Client: The target is a response regulator transcription factor from the Terrabacteria group: MRGEGKITVLVTDDHAMFAQGVVRSLQEEDDIVVVGTAGSVEESVAAARMHAPDVVLMDYELPDGTGVDAAERIKAELPETKVVMVTSYTDEGVLVRAIEAGCSGYVTKHKVIEEVVSAVRAAAAGEALISPAMLARLLPKLRPTKRGVGADLTSREIEVLSLLAEGLANQAIADKLVISVHTVRHHVQNIITKLQAHSKLEAVATAAREGIIRYP

The starting minibinder is: MSEEERKYRKFVEHEYKIFEYVIENNKGRKENAEKKVKELEEKKKRGELTEKDEEEYEASKSDYAAKKKKYEYYKNFPQYSEYKKELEQ

Predicted complex (target, then binder):
């Protein structure tokens, strides 16, 4: 990794043996370092504040609240930190709350050892971890957005949004528009800010619900 | 030294190493972003920026500003300097 350093990860789970298994899987990879573990909402927020990890793997059930509560607080202070929920199953209510909290998506707990490395890499790269089909199903369940958001989006940003809605990853958008992936990430960050969202996933959802883009 | 003091010192040593890694990681990211800005600034001075280069240049300046801010924040994080002083005593 030319000067990019390793992907820094915080693992939040109140079950120490489970967290250790996840940490072991992550630290086998040359491009990932675990900077800490936390066992509660308060510990997770404090550790994230202290270490500004690239990615937080966040268990949903914690002794002092939910991982959604922690994610909201982390995203408010550290907008560049990506939060990936770890859930026991794909409960749509939990997924709705994760999107509304600004999470990048989720991994199911029974598949976490198999999928966690790819999920961390994708989240660090700024990708959404919920399929377009799943997002389409969740759109009607999301809380209302403020009217008039997105009026200041440029035509380039709308073009990028349309490609995001088609499910293209940032690199694929960069290839299609013949610009660097760093430029795409810059556009995506501007879009997120202008739509008053906290993640790429939430931004796409907002744009679709406001009729800014056609969502498949 | 008491068992509690030994455990605390090991904790401080561990946390200090994590801070050092985080700071060095962000320094590298800042330096890479800076290099990109400088490359595009040289193109600008020569009048060689294309329309796509202008888009890249604006993105690179924003990226560098963000990475510089993050590096400065963690370099100056109070807990880092506190732990450093404790380990030097």
């Amino acid at each position: 990794m030319r000067g990019e350093g390793k992907i820094t990860v915080l693992v939040t789970d109140d079950h120490a043996m489970f967290a250790q298994g996840v940490v072991r899987s992550l630290q086998e990879e040359d491009d990932i370092v675990v900077v800490g573990t936390a066992g509660s909402v308060e510990e997770s927020v404090a550790a994230a504040r202290m270490h500004a990890p690239d990615v937080v793997l966040m268990d949903y059930e914690l002794p002092d609240g939910t991982g959604v509560d922690a994610a909201e607080r982390i995203k408010a202070e550290l907008p560049e930190t990506k939060v990936v929920m770890v859930t026991s199953y794909t409960d749509e209510g939990v997924l709705v709350r994760a999107i509304e909290a600004g999470c990048s998506g989720y991994v199911t707990k029974h598949k976490v050892i198999e999928e966690v490395v790819s999920a961390v890499r994708a989240a660090a790269a700024g990708e959404a971890l919920i399929s377009p089909a799943m997002l389409a199903r969740l759109l009607p369940k999301l809380r209302p957005t403020k009217r008039g958001v997105g009026a200041d989006l440029t035509s380039r940003e709308i073009e990028v949004l349309s490609l995001l809605a088609e499910g293209l990853a940032n690199q694929a958008i960069a290839d299609k528009l013949v610009i660097s992936v760093h430029t795409v990430r810059h556009h995506v960050q501007n879009i997120i800010t202008k739509l008053q969202a906290h993640s790429k996933l939430e931004a796409v959802a907002t744009a679709a619900r406001e009729g800014i883009i056609r969502y498949p | 030294m008491s068992e509690e003091e030994r455990k605390y010192r090991k904790f401080v040593e561990h946390e200090y190493k994590i801070f050092e890694y985080v700071i060095e990681n962000n320094k590298g990211r800042k330096e890479n972003a800076e290099k990109k800005v400088k490359e595009l600034e040289e193109k600008k001075k020569r009048g060689e920026l294309t329309e796509k280069d202008e888009e890249e240049y604006e993105a690179s300046k924003s990226d560098y500003a963000a990475k510089k801010k993050k590096y400065e924040y963690y370099k100056n994080f109070p807990q880092y300097s506190e732990y450093k002083k404790e380990l030097e005593q």

Consultant: Every structure and binding effect here is computed, not measured.

Client: What do K52→E and E55→K do in the binder's second helix?

Consultant: Predicted binding is much weaker, with no reliable pose. Binder K52 only grazed target L177 and V178, but E55 formed a salt bridge with target R156 and a hydrogen bond with H187. Lysine there could repel the arginine.

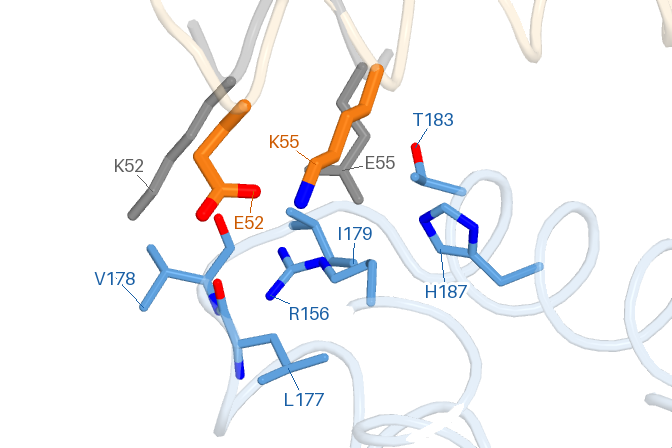
K52→E and E55→K overlaid on the earlier pose near target R156 and H187, with old side chains gray, new ones orange and target residues blue. The close-ups each come from a single predicted structure, whose polar contacts are dashed; some don't hold up in repeat predictions, and the text doesn't count them.

Client: And Y21→A with N25→D, in the first helix?

Consultant: The design is far less likely to bind, by the model, and its placement is uncertain. Binder Y21 lay against target K6 and V33, while N25 hydrogen-bonded to K6's backbone. Alanine sheds the ring, and aspartate lacks a side-chain hydrogen-bond donor; either could matter.

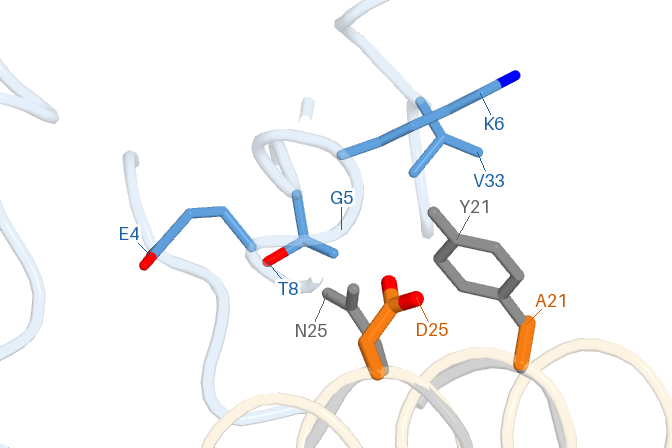
Y21→A and N25→D overlaid on the earlier pose near target G5, K6 and V33.

Client: What about K7→E in the first helix and E72→Y in the second?

Consultant: This outperforms the start in silico and becomes the best design so far. Neither position holds a lasting target contact before or after, so contacts don't explain the gain.

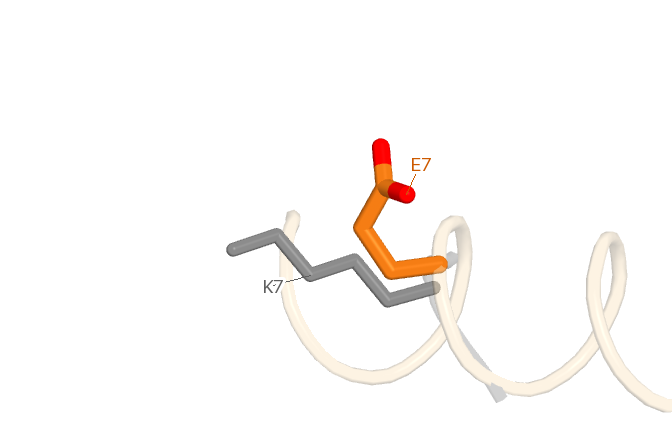
K7→E, with no target residue close enough to show.

Client: Suppose we add K52→M and E56→I?

Consultant: Those are expected to reduce affinity sharply, leaving no dependable pose. Binder K52 hydrogen-bonded to target L177's backbone, and neighboring E56 to S180 and T183. Nonpolar side chains probably cannot replace those bonds.

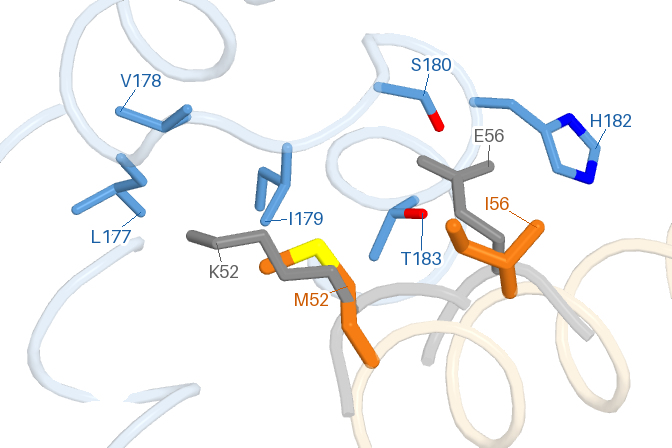
K52→M and E56→I near target L177, S180 and T183.

Client: How about H14→R and E15→Q, in the first helix?

Consultant: Predicted binding is weaker. Binder position 14 stays clear of the target, and 15 brushes target M50 and H51 either way. The binder grows more positive, but contacts offer no explanation.

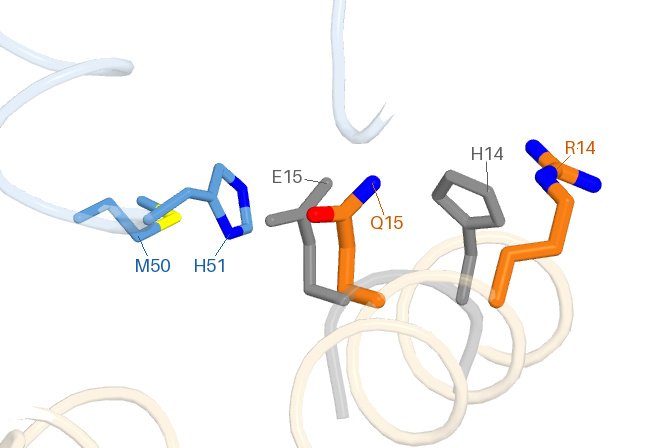
H14→R and E15→Q near target M50 and H51.

Client: And N25→D with Q79→F, in the third helix?

Consultant: The pair underperforms badly in silico and finds no settled position. Binder N25 rested against target G5, and Q79 skimmed M50. Both N25→D designs falter, hinting that negative charge is unwelcome there, though neither isolates it.

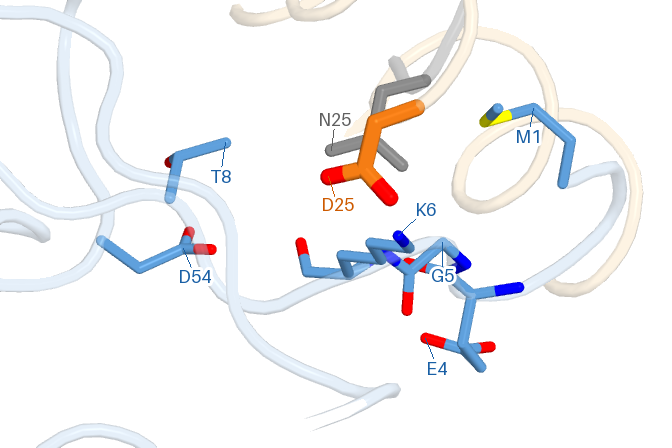
N25→D overlaid on the earlier pose near target G5 and K6.

Client: What happens with F19→Y in the first helix and Y73→Q in the second?

Consultant: By the model, binding is much less likely, and docking is uncertain. Binder F19 sat against target M50, while Y73 lightly touched R49. An added hydroxyl may suit the greasy methionine poorly, or losing Y73's ring may hurt.

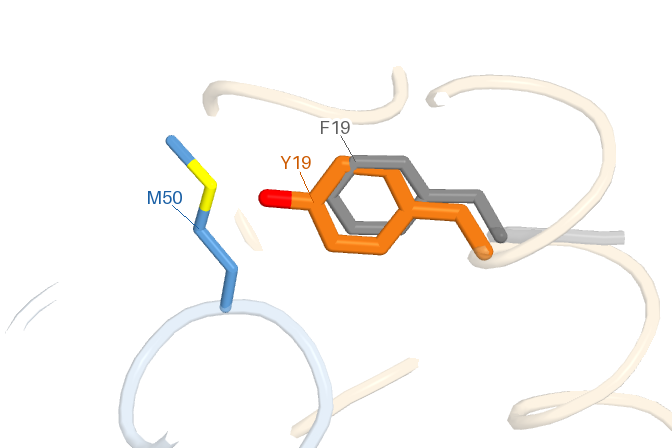
F19→Y beside target M50.

Client: And E31→V with N32→Y, further along the first helix?

Consultant: Predicted binding is about the same, so neither is kept. Binder position 31 stays off the target. N32 leaned on target G3, whereas tyrosine just grazes R2 and G3; binder F77 also picks up target R49. This edge appears tolerant.

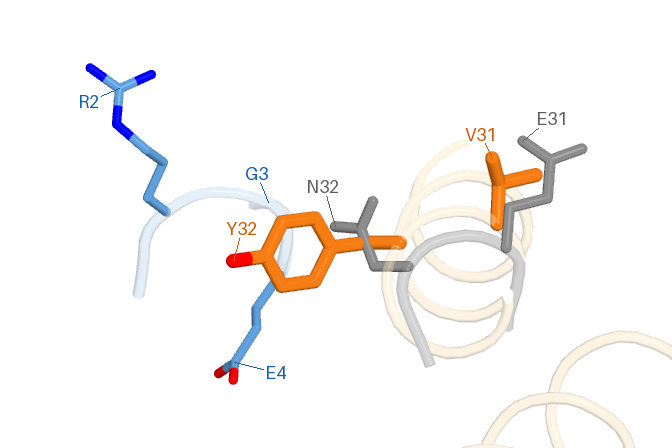
E31→V and N32→Y near target R2, G3 and E4.

Client: What of E55→L and D63→Q, both in the second helix?

Consultant: A large drop in affinity is expected, with no trustworthy pose. Binder D63 lay against target H182. Leucine cannot reproduce E55's salt bridge to target R156, a plausible cause.

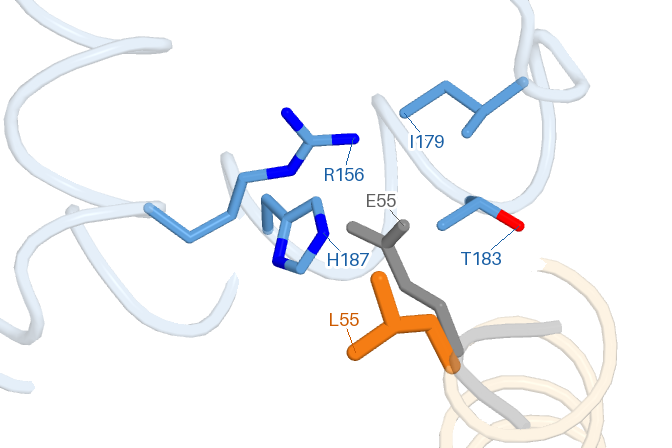
E55→L overlaid on the earlier pose near target R156, T183 and H187.

Client: How do R29→N in the first helix and A59→H in the second fare?

Consultant: They underperform heavily in silico, with placement unresolved. Binder R29 hydrogen-bonded to the backbone of target G3, E4 and K6 and paired with D54's charge. A59 nestled against target T183 and H186. Asparagine may be too short and uncharged, and histidine too bulky.

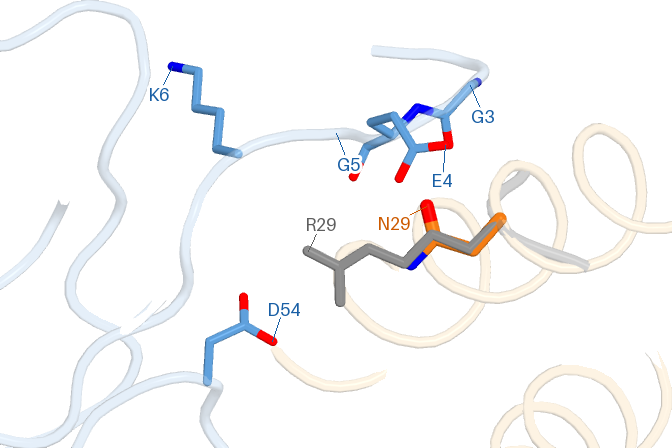
R29→N overlaid on the earlier pose near target G3, K6 and D54.

Client: And F19→L with K70→G?

Consultant: Predicted binding is far weaker, and no clear pose emerges. Binder F19 covered target M50, while K70 just reached A52 and D54. Leucine offers less surface, and glycine may loosen the second helix.

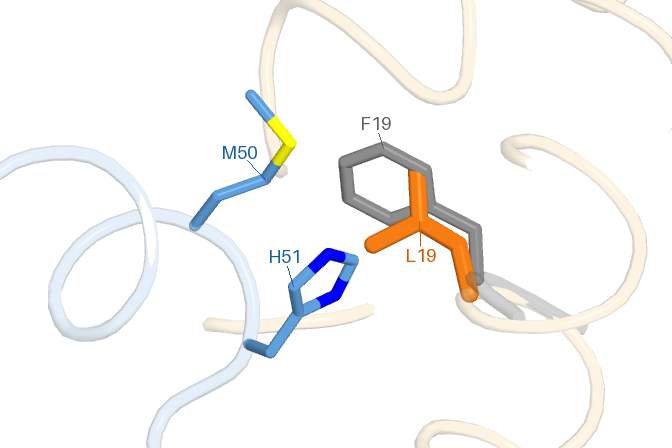
F19→L overlaid on the earlier pose near target M50 and H51.

Client: What about I18→H in the first helix, with E56→S?

Consultant: The model makes this much less likely to bind and cannot place it reliably. Binder I18 fitted against target V35 and H51, where polar histidine may sit poorly. Serine may be too short for E56's bonds to target S180 and T183.

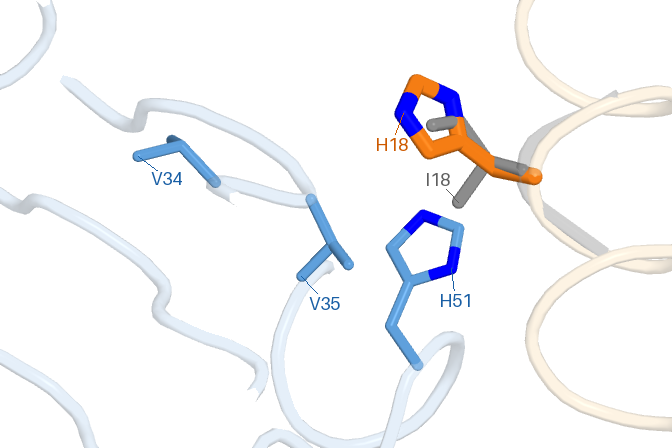
I18→H overlaid on the earlier pose near target V35 and H51.

Client: And D63→F with Y74→D, in the second helix?

Consultant: These are expected to reduce affinity greatly, leaving the pose undetermined. Binder D63 met target H182; Y74 lay against H51 and A52, hydrogen-bonding to A52's backbone. Bulk at 63 or a partly buried charge at 74 could be responsible.

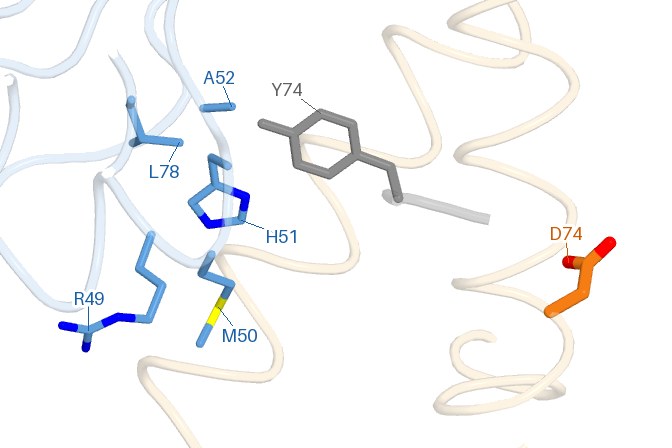
Y74→D overlaid on the earlier pose near target H51 and A52.

Client: What about Y74→T, with F77→S in the following loop?

Consultant: Predicted binding is much stronger, making this the best design so far. Threonine only brushes target M50, H51 and A52, and serine gives up F77's contact with M50. However, binder S62 gains a hydrogen bond to target H186, and binder K70 and Y73 settle against A52. Removing the bulky rings may let the helix seat better, though neither swap can be credited alone.

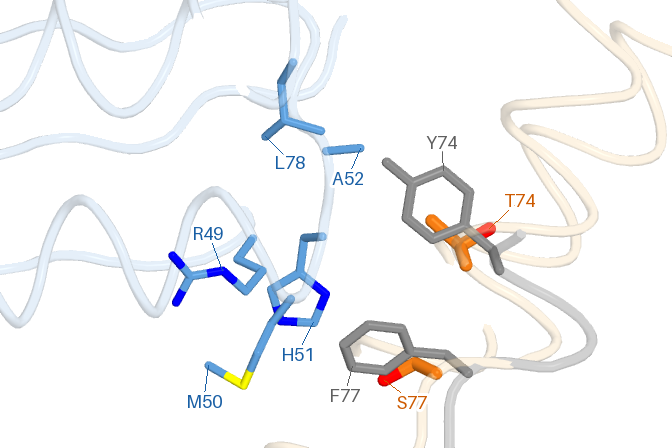
Y74→T and F77→S near target M50, H51 and A52.

Client: From there, what do E55→F and K70→F do?

Consultant: They underperform severely in silico, without a credible pose. Binder E55 had a salt bridge to target R156, and K70 had one to D54, plus a hydrogen bond to A52's backbone. Phenylalanine supplies none of these, which probably explains the loss.

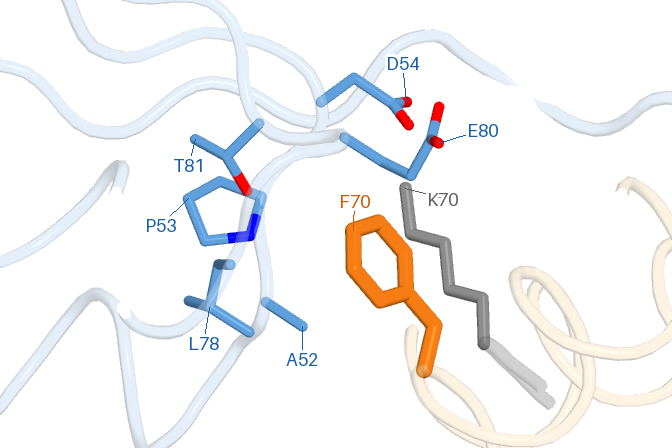
K70→F near target A52, P53 and D54.

Client: And E13→K with H14→R, in the first helix?

Consultant: Expected affinity is essentially unchanged, so neither is kept. Neither position engages the target before or after. This hints that E15→Q drove the earlier loss alongside H14→R, although the background differs.

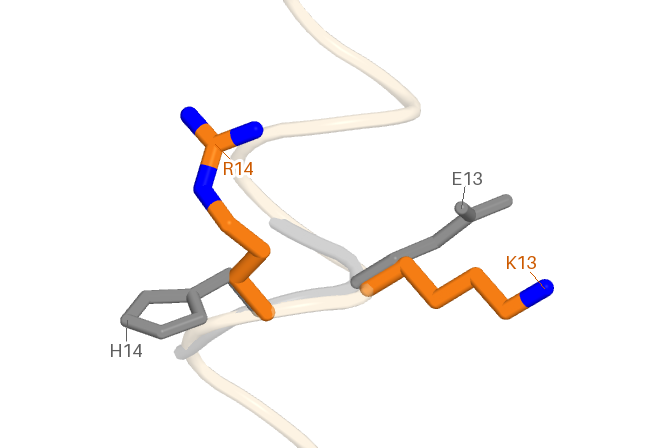
E13→K and H14→R, with no target residue close enough to show.

Client: What about E55→D with Y73→F?

Consultant: The design is less likely to bind, by the model. The shorter aspartate only skims target R156, T183 and H187, losing the salt bridge and hydrogen bond. Phenylalanine keeps target A52 but loses L78 and the tyrosine's hydrogen bonds to E77 and R49's backbone. Binder N32 gains contact with target G3, apparently too little to compensate.

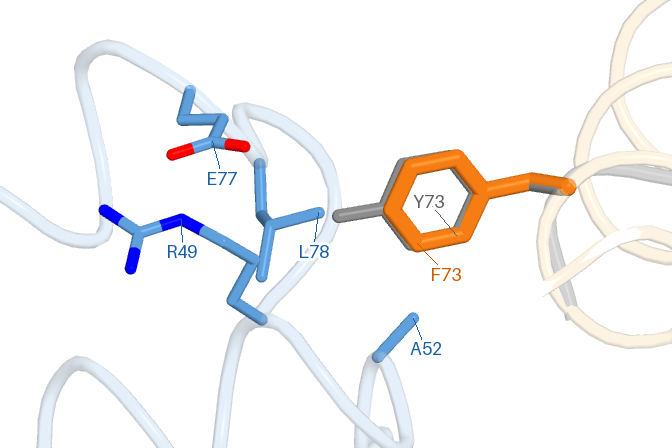
Y73→F near target R49, A52, E77 and L78.

Client: Which design is best overall?

Consultant: The one carrying K7→E, E72→Y, Y74→T and F77→S, with a confidently modelled interface and much stronger predicted binding than the start: MSEEEREYRKFVEHEYKIFEYVIENNKGRKENAEKKVKELEEKKKRGELTEKDEEEYEASKSDYAAKKKKYYYTKNSPQYSEYKKELEQ

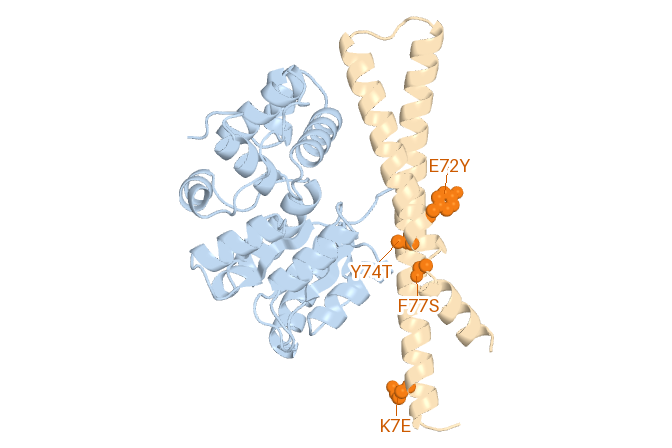
The final complex, with the target pale blue, the binder pale orange and changed side chains as orange spheres.

Client: So what does this target want from a binder?

Consultant: Swaps came in pairs, so individual preferences are inferences. On the first helix, the predictions favor hydrophobic I18 and F19 against target V35, M50 and H51, aromatic Y21 against K6 and V33, neutral N25 at K6's backbone, and long, positive R29 opposite D54.

On the second, they favor full-length glutamates at 55, for target R156 and H187, and at 56, for S180 and T183. Small A59 and S62 suit target H186, and D63 meets H182. K70 supplies positive charge for target D54, and Y73 a hydroxyl for R49 and E77. Small, uncharged polar residues are favored together at 74 and 77.

The predictions argue against shortening or neutralizing the salt-bridging side chains, replacing F19, crowding position 59, or putting aspartate at 25 or 74.